The target is a gamma-butyrobetaine hydroxylase-like N-terminal domain-containing protein from Pseudomonadota, possibly just one domain of it, with this sequence: MSSTPQPEKLTFQREQRQLMVAFDSGETFRIPFELLRVESPSAEVQGHGDNKPPPVTNKDTVGVERAEPIGHYAVRIVFDDGHDSGYFTWSLLYDLGKNGADRMAAYQARVKAFATGSTV

The binder is an antibody Fv, and its VH and VL begin as follows: VH: QVQLVESGPEMRKPGESLKISCKTSGYSISSFALAWVRQLPGKGLQWMGIIQPGEGIKRYHPSVQGHVTMSTDSSLTTAYLQWSSLKASDTGIYYCARIMREPNGNVTIDSWGQGTLVTVSS VL: DIQLTQSPDSLAVSLGERATINCKSSQSLLNSYYGDSNLAWYQHKSGQPPKLLFFWASMRESGVSDRFSGSGSGTDFTLTIDNLQAEDVALYYCQHGINWIINFGQGTKLEIK

The two are predicted to dock like this:
Amino acid sequence: MSSTPQPEKLTFQREQRQLMVAFDSGETFRIPFELLRVESPSAEVQGHGDNKPPPVTNKDTVGVERAEPIGHYAVRIVFDDGHDSGYFTWSLLYDLGKNGADRMAAYQARVKAFATGSTV
Amino acid sequence: QVQLVESGPEMRKPGESLKISCKTSGYSISSFALAWVRQLPGKGLQWMGIIQPGEGIKRYHPSVQGHVTMSTDSSLTTAYLQWSSLKASDTGIYYCARIMREPNGNVTIDSWGQGTLVTVSS
Amino acid sequence: DIQLTQSPDSLAVSLGERATINCKSSQSLLNSYYGDSNLAWYQHKSGQPPKLLFFWASMRESGVSDRFSGSGSGTDFTLTIDNLQAEDVALYYCQHGINWIINFGQGTKLEIK
Repeated sequence: MSSTPQPEKLTFQREQRQLMVAFDSGETFRIPFELLRVESPSAEVQGHGDNKPPPVTNKDTVGVERAEPIGHYAVRIVFDDGHDSGYFTWSLLYDLGKNGADRMAAYQARVKAFATGSTV
Repeated sequence: QVQLVESGPEMRKPGESLKISCKTSGYSISSFALAWVRQLPGKGLQWMGIIQPGEGIKRYHPSVQGHVTMSTDSSLTTAYLQWSSLKASDTGIYYCARIMREPNGNVTIDSWGQGTLVTVSS
Repeated sequence: DIQLTQSPDSLAVSLGERATINCKSSQSLLNSYYGDSNLAWYQHKSGQPPKLLFFWASMRESGVSDRFSGSGSGTDFTLTIDNLQAEDVALYYCQHGINWIINFGQGTKLEIK
């Protein structure tokens, strides 16, 4: 049995547009601000119930205005596009860090499908 | 607070055995890899090996393979570097170091012990 | 295997001037996804353990003076020290590590002229 890895350090690297997270698992991840924004755990991005909204697009240059700790288990990230409703748990940050390339590729495929008018 | 505290300086004669230690605190040694790096007189930093007990990793630099042994204690709080038979050319400063790693296999040293001076002379 | 070659082997620079240390890798260290390179810089002062200055070529470690800068990508990297001060006298090393193998450059000795 293992516990969820806990962050040792979070560094918002504004010039590189990425979040560095060093976990107590010995792993260090780099999470692009774009990925955080387009996968935000918020109703705007995830929707309500089974109705997933269209993908959020054009966030490749989004910045982070500030971040606020939420208890001992999450961080609220305020983006410079006004989005401020995403509460990123440590487990979500770990997943975005570890599986970031796959998550980004899946997002880009979804954007492409939406842009071509696929309705299936 | 991450700390790596090495054992004190050692003086030995060629052919003698030696085991030096690196006591870690403020993190889990089972999760982080630990490297040994030495500096011989008039030389630069030389990586000797990496040990990661949680993943069963031991990697030695070829120049020390078979000459030194890396290990950890059963409580996973102390790492060791051990010689069964020292040479005068082993005289130098020995550092333990904590490894920061990324999924693609990149590793960087993010913390160092204070160093152990080992002097081997007749 | 990746080899790191530093130049020069030693240099002497007047107080207040700029010191430049180069590191060249035998293979590209570029990460195409992130756009940076896996290279670290260390300062090693006599009687002290080495100190991490930069990782990912240009990412400053906490507590490192803004007089220091790291730059470069791929195979060519530079550590720059502006407004050189006496406490900057040290050996400087570049480092790359991958797949549980660590390589250091041969080191560059920096002295006050």

The site lies mostly on the target's strands, at E8, Q13, M20 and G26 through R30, with D24 and S25 in a loop and Q16 and A101 in helices. At the start, CDR-H3 runs alongside target G26 to T28, where VH R101 makes backbone-to-backbone hydrogen bonds. CDR-H1 rests near the target loop, and VL gathers around target M20 and R30. Salt bridges join VH R98 to target E8, and both VH E102 and VL D36 to target R30.

Every structure and effect here is a computed prediction, with nothing measured. Residues are numbered sequentially along each chain, not by an antibody scheme. Each trial is compared with the reference, the best design up to that point.

## Trial 1: VH 31 and 102

What happens when VH S31→T and VH E102→V are made together? Computed binding goes down sharply. In the reference, S31 of CDR-H1 lies against target S25, and E102 of CDR-H3 pairs with target R30. The variant cannot be placed on the target with confidence. Threonine adds a methyl group and valine removes a charge, so either crowding or the missing salt bridge could be responsible. Both mutations are dropped.

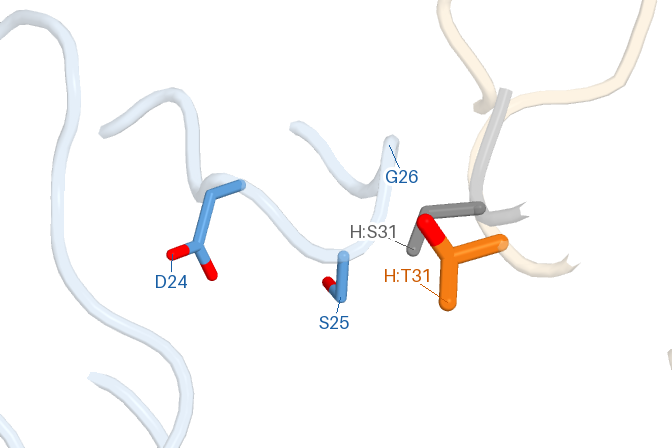
VH S31→T beside target D24, S25 and G26, with the old side chain gray, the new one orange and target residues blue, as in all the close-ups. In every panel, a dashed line is a polar contact in that particular model; the discussion ignores those that don't recur across predictions.

## Trial 2: VH 31

How does VH S31→Y fare by itself? Computed binding falls steeply. A large aromatic ring replaces the small serine touching target S25, and no reliable complex emerges. The likely reading is that there is little room beside this target loop, which would also fit the threonine variant. Serine stays.

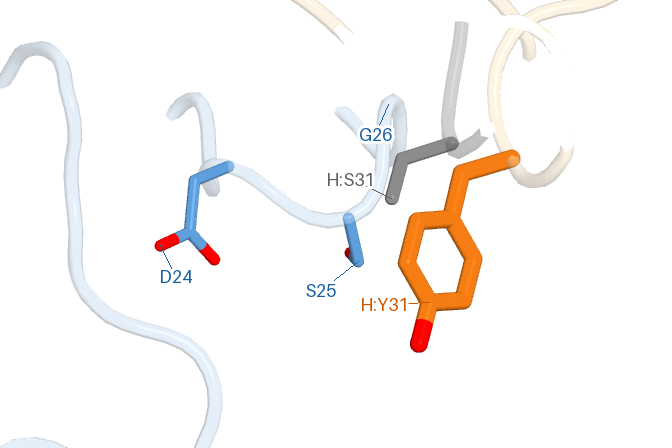
VH S31→Y with target D24, S25 and G26.

## Trial 3: VL 37

What does VL S37→N do in CDR-L1? It plainly lowers computed binding. The serine has no lasting contact with the target, and the variant's placement is uncertain, so contacts offer no explanation. Perhaps the larger amide disturbs the loop that presents VL Y34 and D36 to target R30. The reference stands.

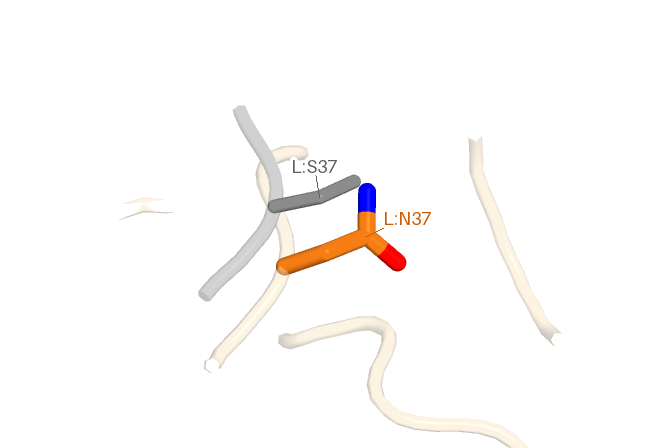
VL S37→N, with no target residue near enough to draw.

## Trial 4: VL 34

And VL Y34→W, in the same loop? Computed binding is about level. Tyrosine lies against target R30 and hydrogen-bonds to its backbone. Tryptophan keeps the packing and reaches target P32, but gives up the hydrogen bond. The broader ring may repay roughly what the lost bond costs. With no clear gain, tyrosine remains.

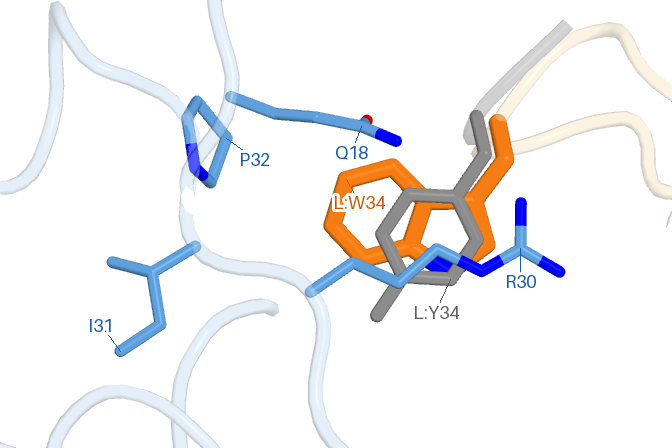
VL Y34→W among target Q18, R30, I31 and P32.

## Trial 5: VL 56

What follows from VL W56→Y in CDR-L2? Computed binding goes up clearly. Tryptophan touches target M20 and R30, whereas tyrosine touches only R30. Elsewhere, VH M100 gains contact with target A22, and VH D110 comes close to the like-charged target E8. VH E102 loses its salt bridge to target R30, and VL M59 leaves target Q13.

Several of these shifts look unfavorable, so the contacts alone do not account for the gain. The smaller ring may let the whole Fv settle more comfortably. This variant becomes the reference.

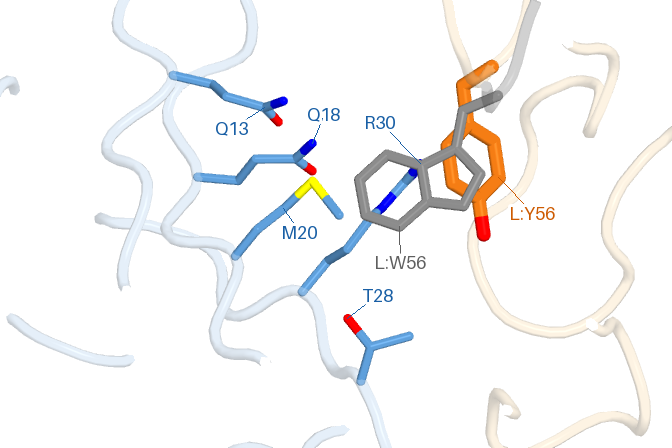
VL W56→Y with target Q13, Q18, M20, T28 and R30.

## Trial 6: VH 28

Where does VH S28→N leave the design? Computed binding hardly moves. Neither serine nor asparagine at this CDR-H1 position holds a contact with the target, so swapping one small polar group for another plausibly matters little. VH R101 picks up a hydrogen bond to the backbone of target S25, without evident benefit. The mutation is not kept.

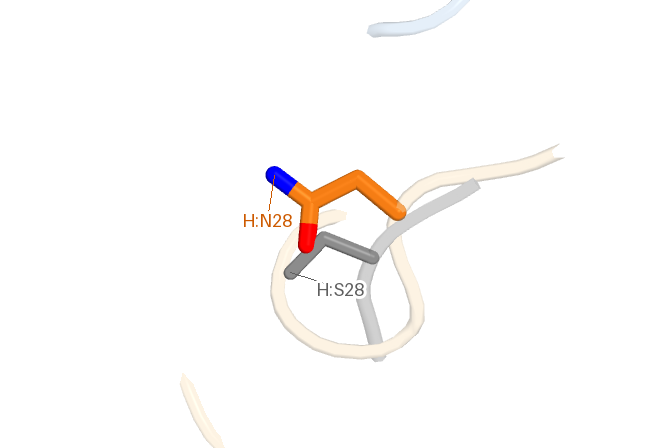
VH S28→N, with no target residue within drawing range.

## Trial 7: VL 33 and 55

What comes of pairing VL Y33→F with VL F55→R? Computed binding goes down plainly. Position 33 in CDR-L1 still touches target A101, and framework position 55 still touches target M20. VL M59 even adds contacts with target Q13 and M20.

The partners persist, but the chemistry differs: position 33 loses a hydroxyl, and position 55 brings a charge against a nonpolar methionine. Either could be the cost, and this trial cannot separate them. Neither is retained.

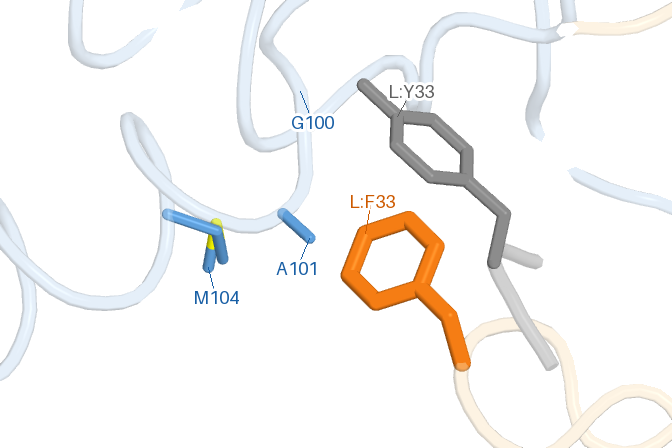
VL Y33→F near target G100, A101 and M104, with the old binder laid onto the new pose.

## Trial 8: VH 33

How does the design respond to VH A33→S? Computed binding drops heavily. This CDR-H1 alanine makes no consistent target contact, and the serine variant has no dependable pose. The contacts leave the loss unexplained, though an added hydroxyl might unsettle the packing that supports the VH loops. Alanine is kept.

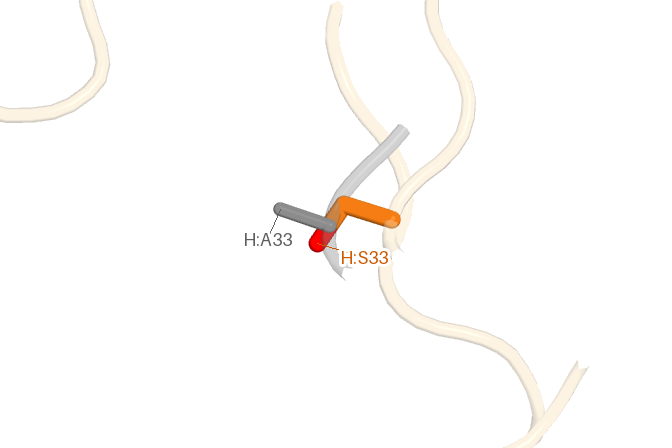
VH A33→S, with no target residue close enough to show.

## Trial 9: VH 99

What about VH I99→F, near the base of CDR-H3? The result is a large fall in computed binding. Isoleucine only grazes target G26, and with phenylalanine the complex is no longer confidently predicted. Position 99 sits between VH R98 and M100, both of which meet the target, so a bulky ring may displace its neighbors. The reference is unchanged.

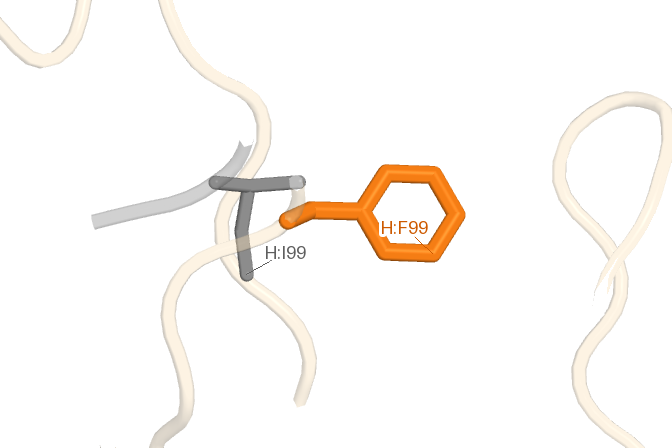
VH I99→F, with no target residue near enough to appear.

## Trial 10: VH 26 and VL 33

What do VH G26→F and VL Y33→N do together? Computed binding goes far down. VH G26 in CDR-H1 just brushes target E8, while VL Y33 rests on target A101. The variant yields no trustworthy arrangement. Replacing glycine can strain a loop, and asparagine offers less packing surface than tyrosine, but the blame cannot be assigned. Both are discarded.

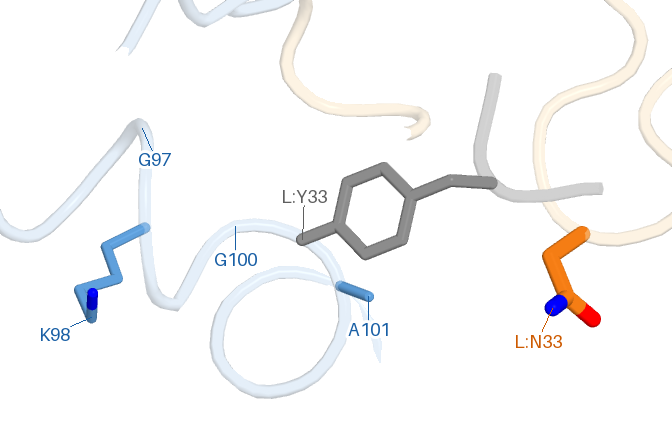
VL Y33→N near target G97, K98, G100 and A101, with the variant laid onto the earlier design's pose.

## Trial 11: VH 102

What is the effect of VH E102→L alone? Computed binding declines sharply. In this reference the glutamate lies against target T28, and the leucine variant finds no convincing fit. The salt bridge to target R30 is already gone, so breaking it cannot be the explanation. This spot may need a polar or acidic group, which would fit the valine variant too. Glutamate stays.

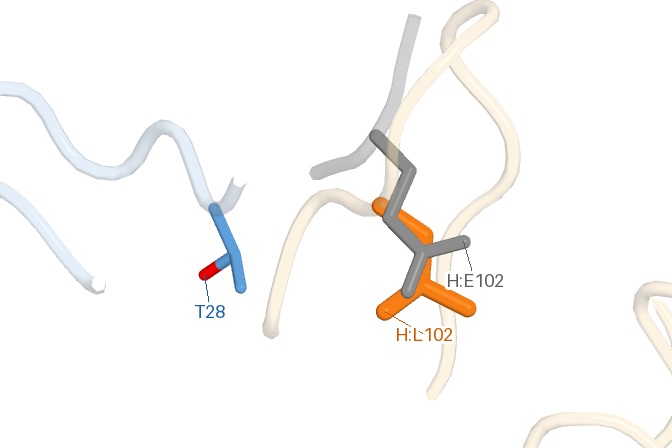
VH E102→L next to target T28.

## Trial 12: VH 52 and 101

How do VH Q52→H and VH R101→K perform as a pair? Computed binding goes up distinctly. Position 52 in CDR-H2 has no stable target contact before or after. Lysine at 101 keeps arginine's positive charge and the backbone hydrogen bonds to target G26 and T28. These unchanged contacts do not explain the gain, and neither mutation can claim it alone. Both enter the reference.

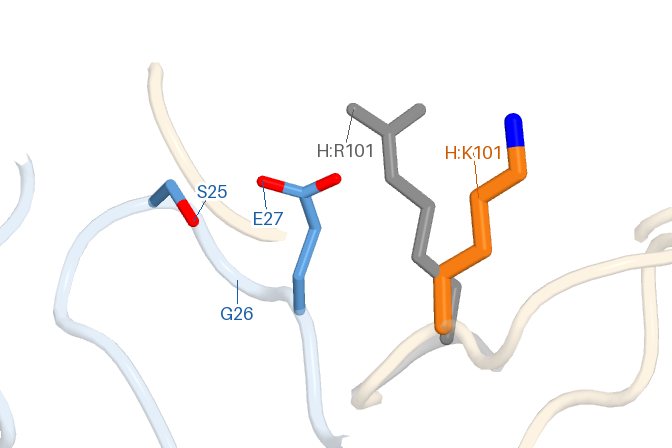
VH R101→K alongside target S25, G26 and E27.

## Trial 13: VH 103

What does VH P103→L bring to CDR-H3? Computed binding goes down by a wide margin. Proline sits against target F29, and the leucine variant's position on the target is unresolved. Leucine is also nonpolar, but it lacks the ring that restrains the backbone. Proline therefore probably contributes loop shape as well as packing, and it remains.

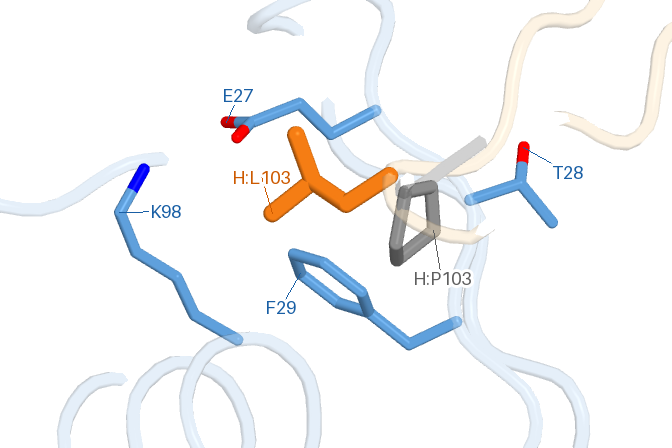
VH P103→L with target E27, T28, F29 and K98.

## Trial 14: VH 100

What happens with VH M100→R? Computed binding is clearly lower. Methionine spreads across target A22, G26, E27 and T28. Arginine keeps the packing on A22 and T28, forms a salt bridge with target E8, and hydrogen-bonds to the backbone of target F23 and E27. VH K101 also gains contact with target E27.

The new bonds may fail to repay the cost of taking a charged group out of water and giving up some of methionine's packing. Methionine is retained.

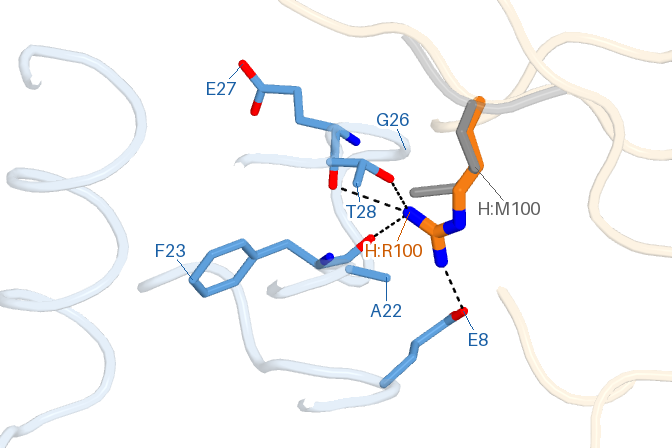
VH M100→R among target E8, A22, F23, G26, E27 and T28.

## Trial 15: VH 101

How does VH K101→Q turn out? Computed binding plunges. Lysine's hydrogen bonds to target G26 and T28 use backbone atoms that glutamine also has, yet the variant has no credible pose. Arginine and lysine both support the complex, which suggests that positive charge matters here, perhaps because target E27 is nearby. Lysine stays.

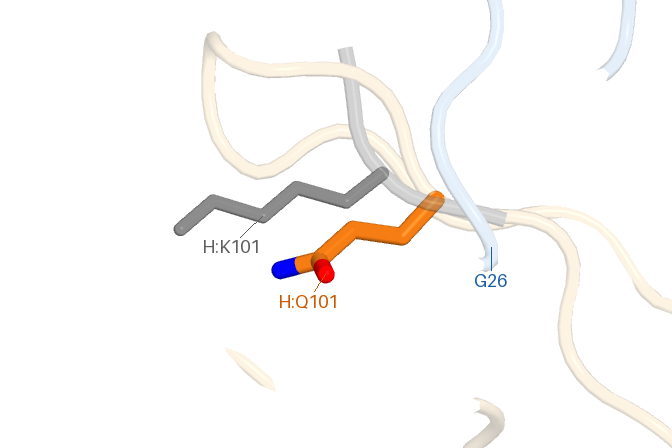
VH K101→Q beside target G26.

## The resulting design

The best design overall comes from trial 12 and carries VH Q52→H, VH R101→K and VL W56→Y. Its computed binding is far above that of the start, although the predicted interface is only moderately confident.

Its sequences are: VH: QVQLVESGPEMRKPGESLKISCKTSGYSISSFALAWVRQLPGKGLQWMGIIHPGEGIKRYHPSVQGHVTMSTDSSLTTAYLQWSSLKASDTGIYYCARIMKEPNGNVTIDSWGQGTLVTVSS VL: DIQLTQSPDSLAVSLGERATINCKSSQSLLNSYYGDSNLAWYQHKSGQPPKLLFFYASMRESGVSDRFSGSGSGTDFTLTIDNLQAEDVALYYCQHGINWIINFGQGTKLEIK

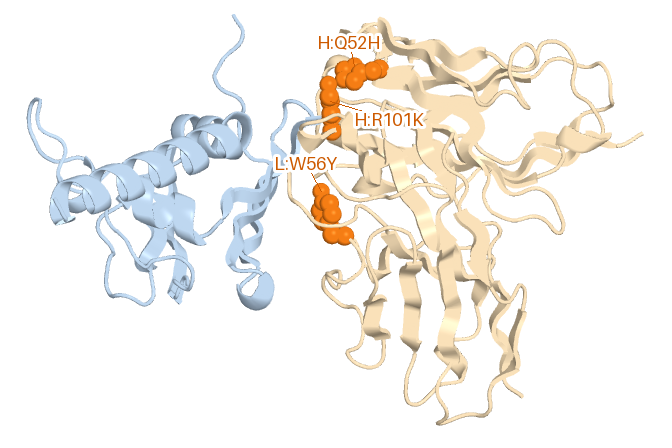
The whole final complex, with the target pale blue, the binder pale orange and side chains that differ from the start as orange spheres.

## What the target asks of a binder

The predictions favor a CDR-H3 that pairs its backbone with target G26 and T28. Along it they favor a flexible nonpolar methionine at VH 100, a positive residue at 101, glutamate at 102 and proline at 103 against target F29. VH R98 supplies a salt bridge to target E8, though that position is untested.

Target R30 is met by aromatic rings at VL 34 and 56 and by the likewise untested VL D36. Tyrosine is favored over tryptophan at 56, while either serves at 34. VL Y33, which in the final design touches target A101 and hydrogen-bonds to the K98 backbone, is best left alone, as is VL F55 against target M20, although both are changed only in paired mutations.

The predictions argue against bulk at VH 31 and 99, arginine at VH 100, loss of charge at VH 101 and nonpolar replacements at VH 102. They also discourage even small changes at VH A33 and VL S37, which seem to matter without steadily touching the target.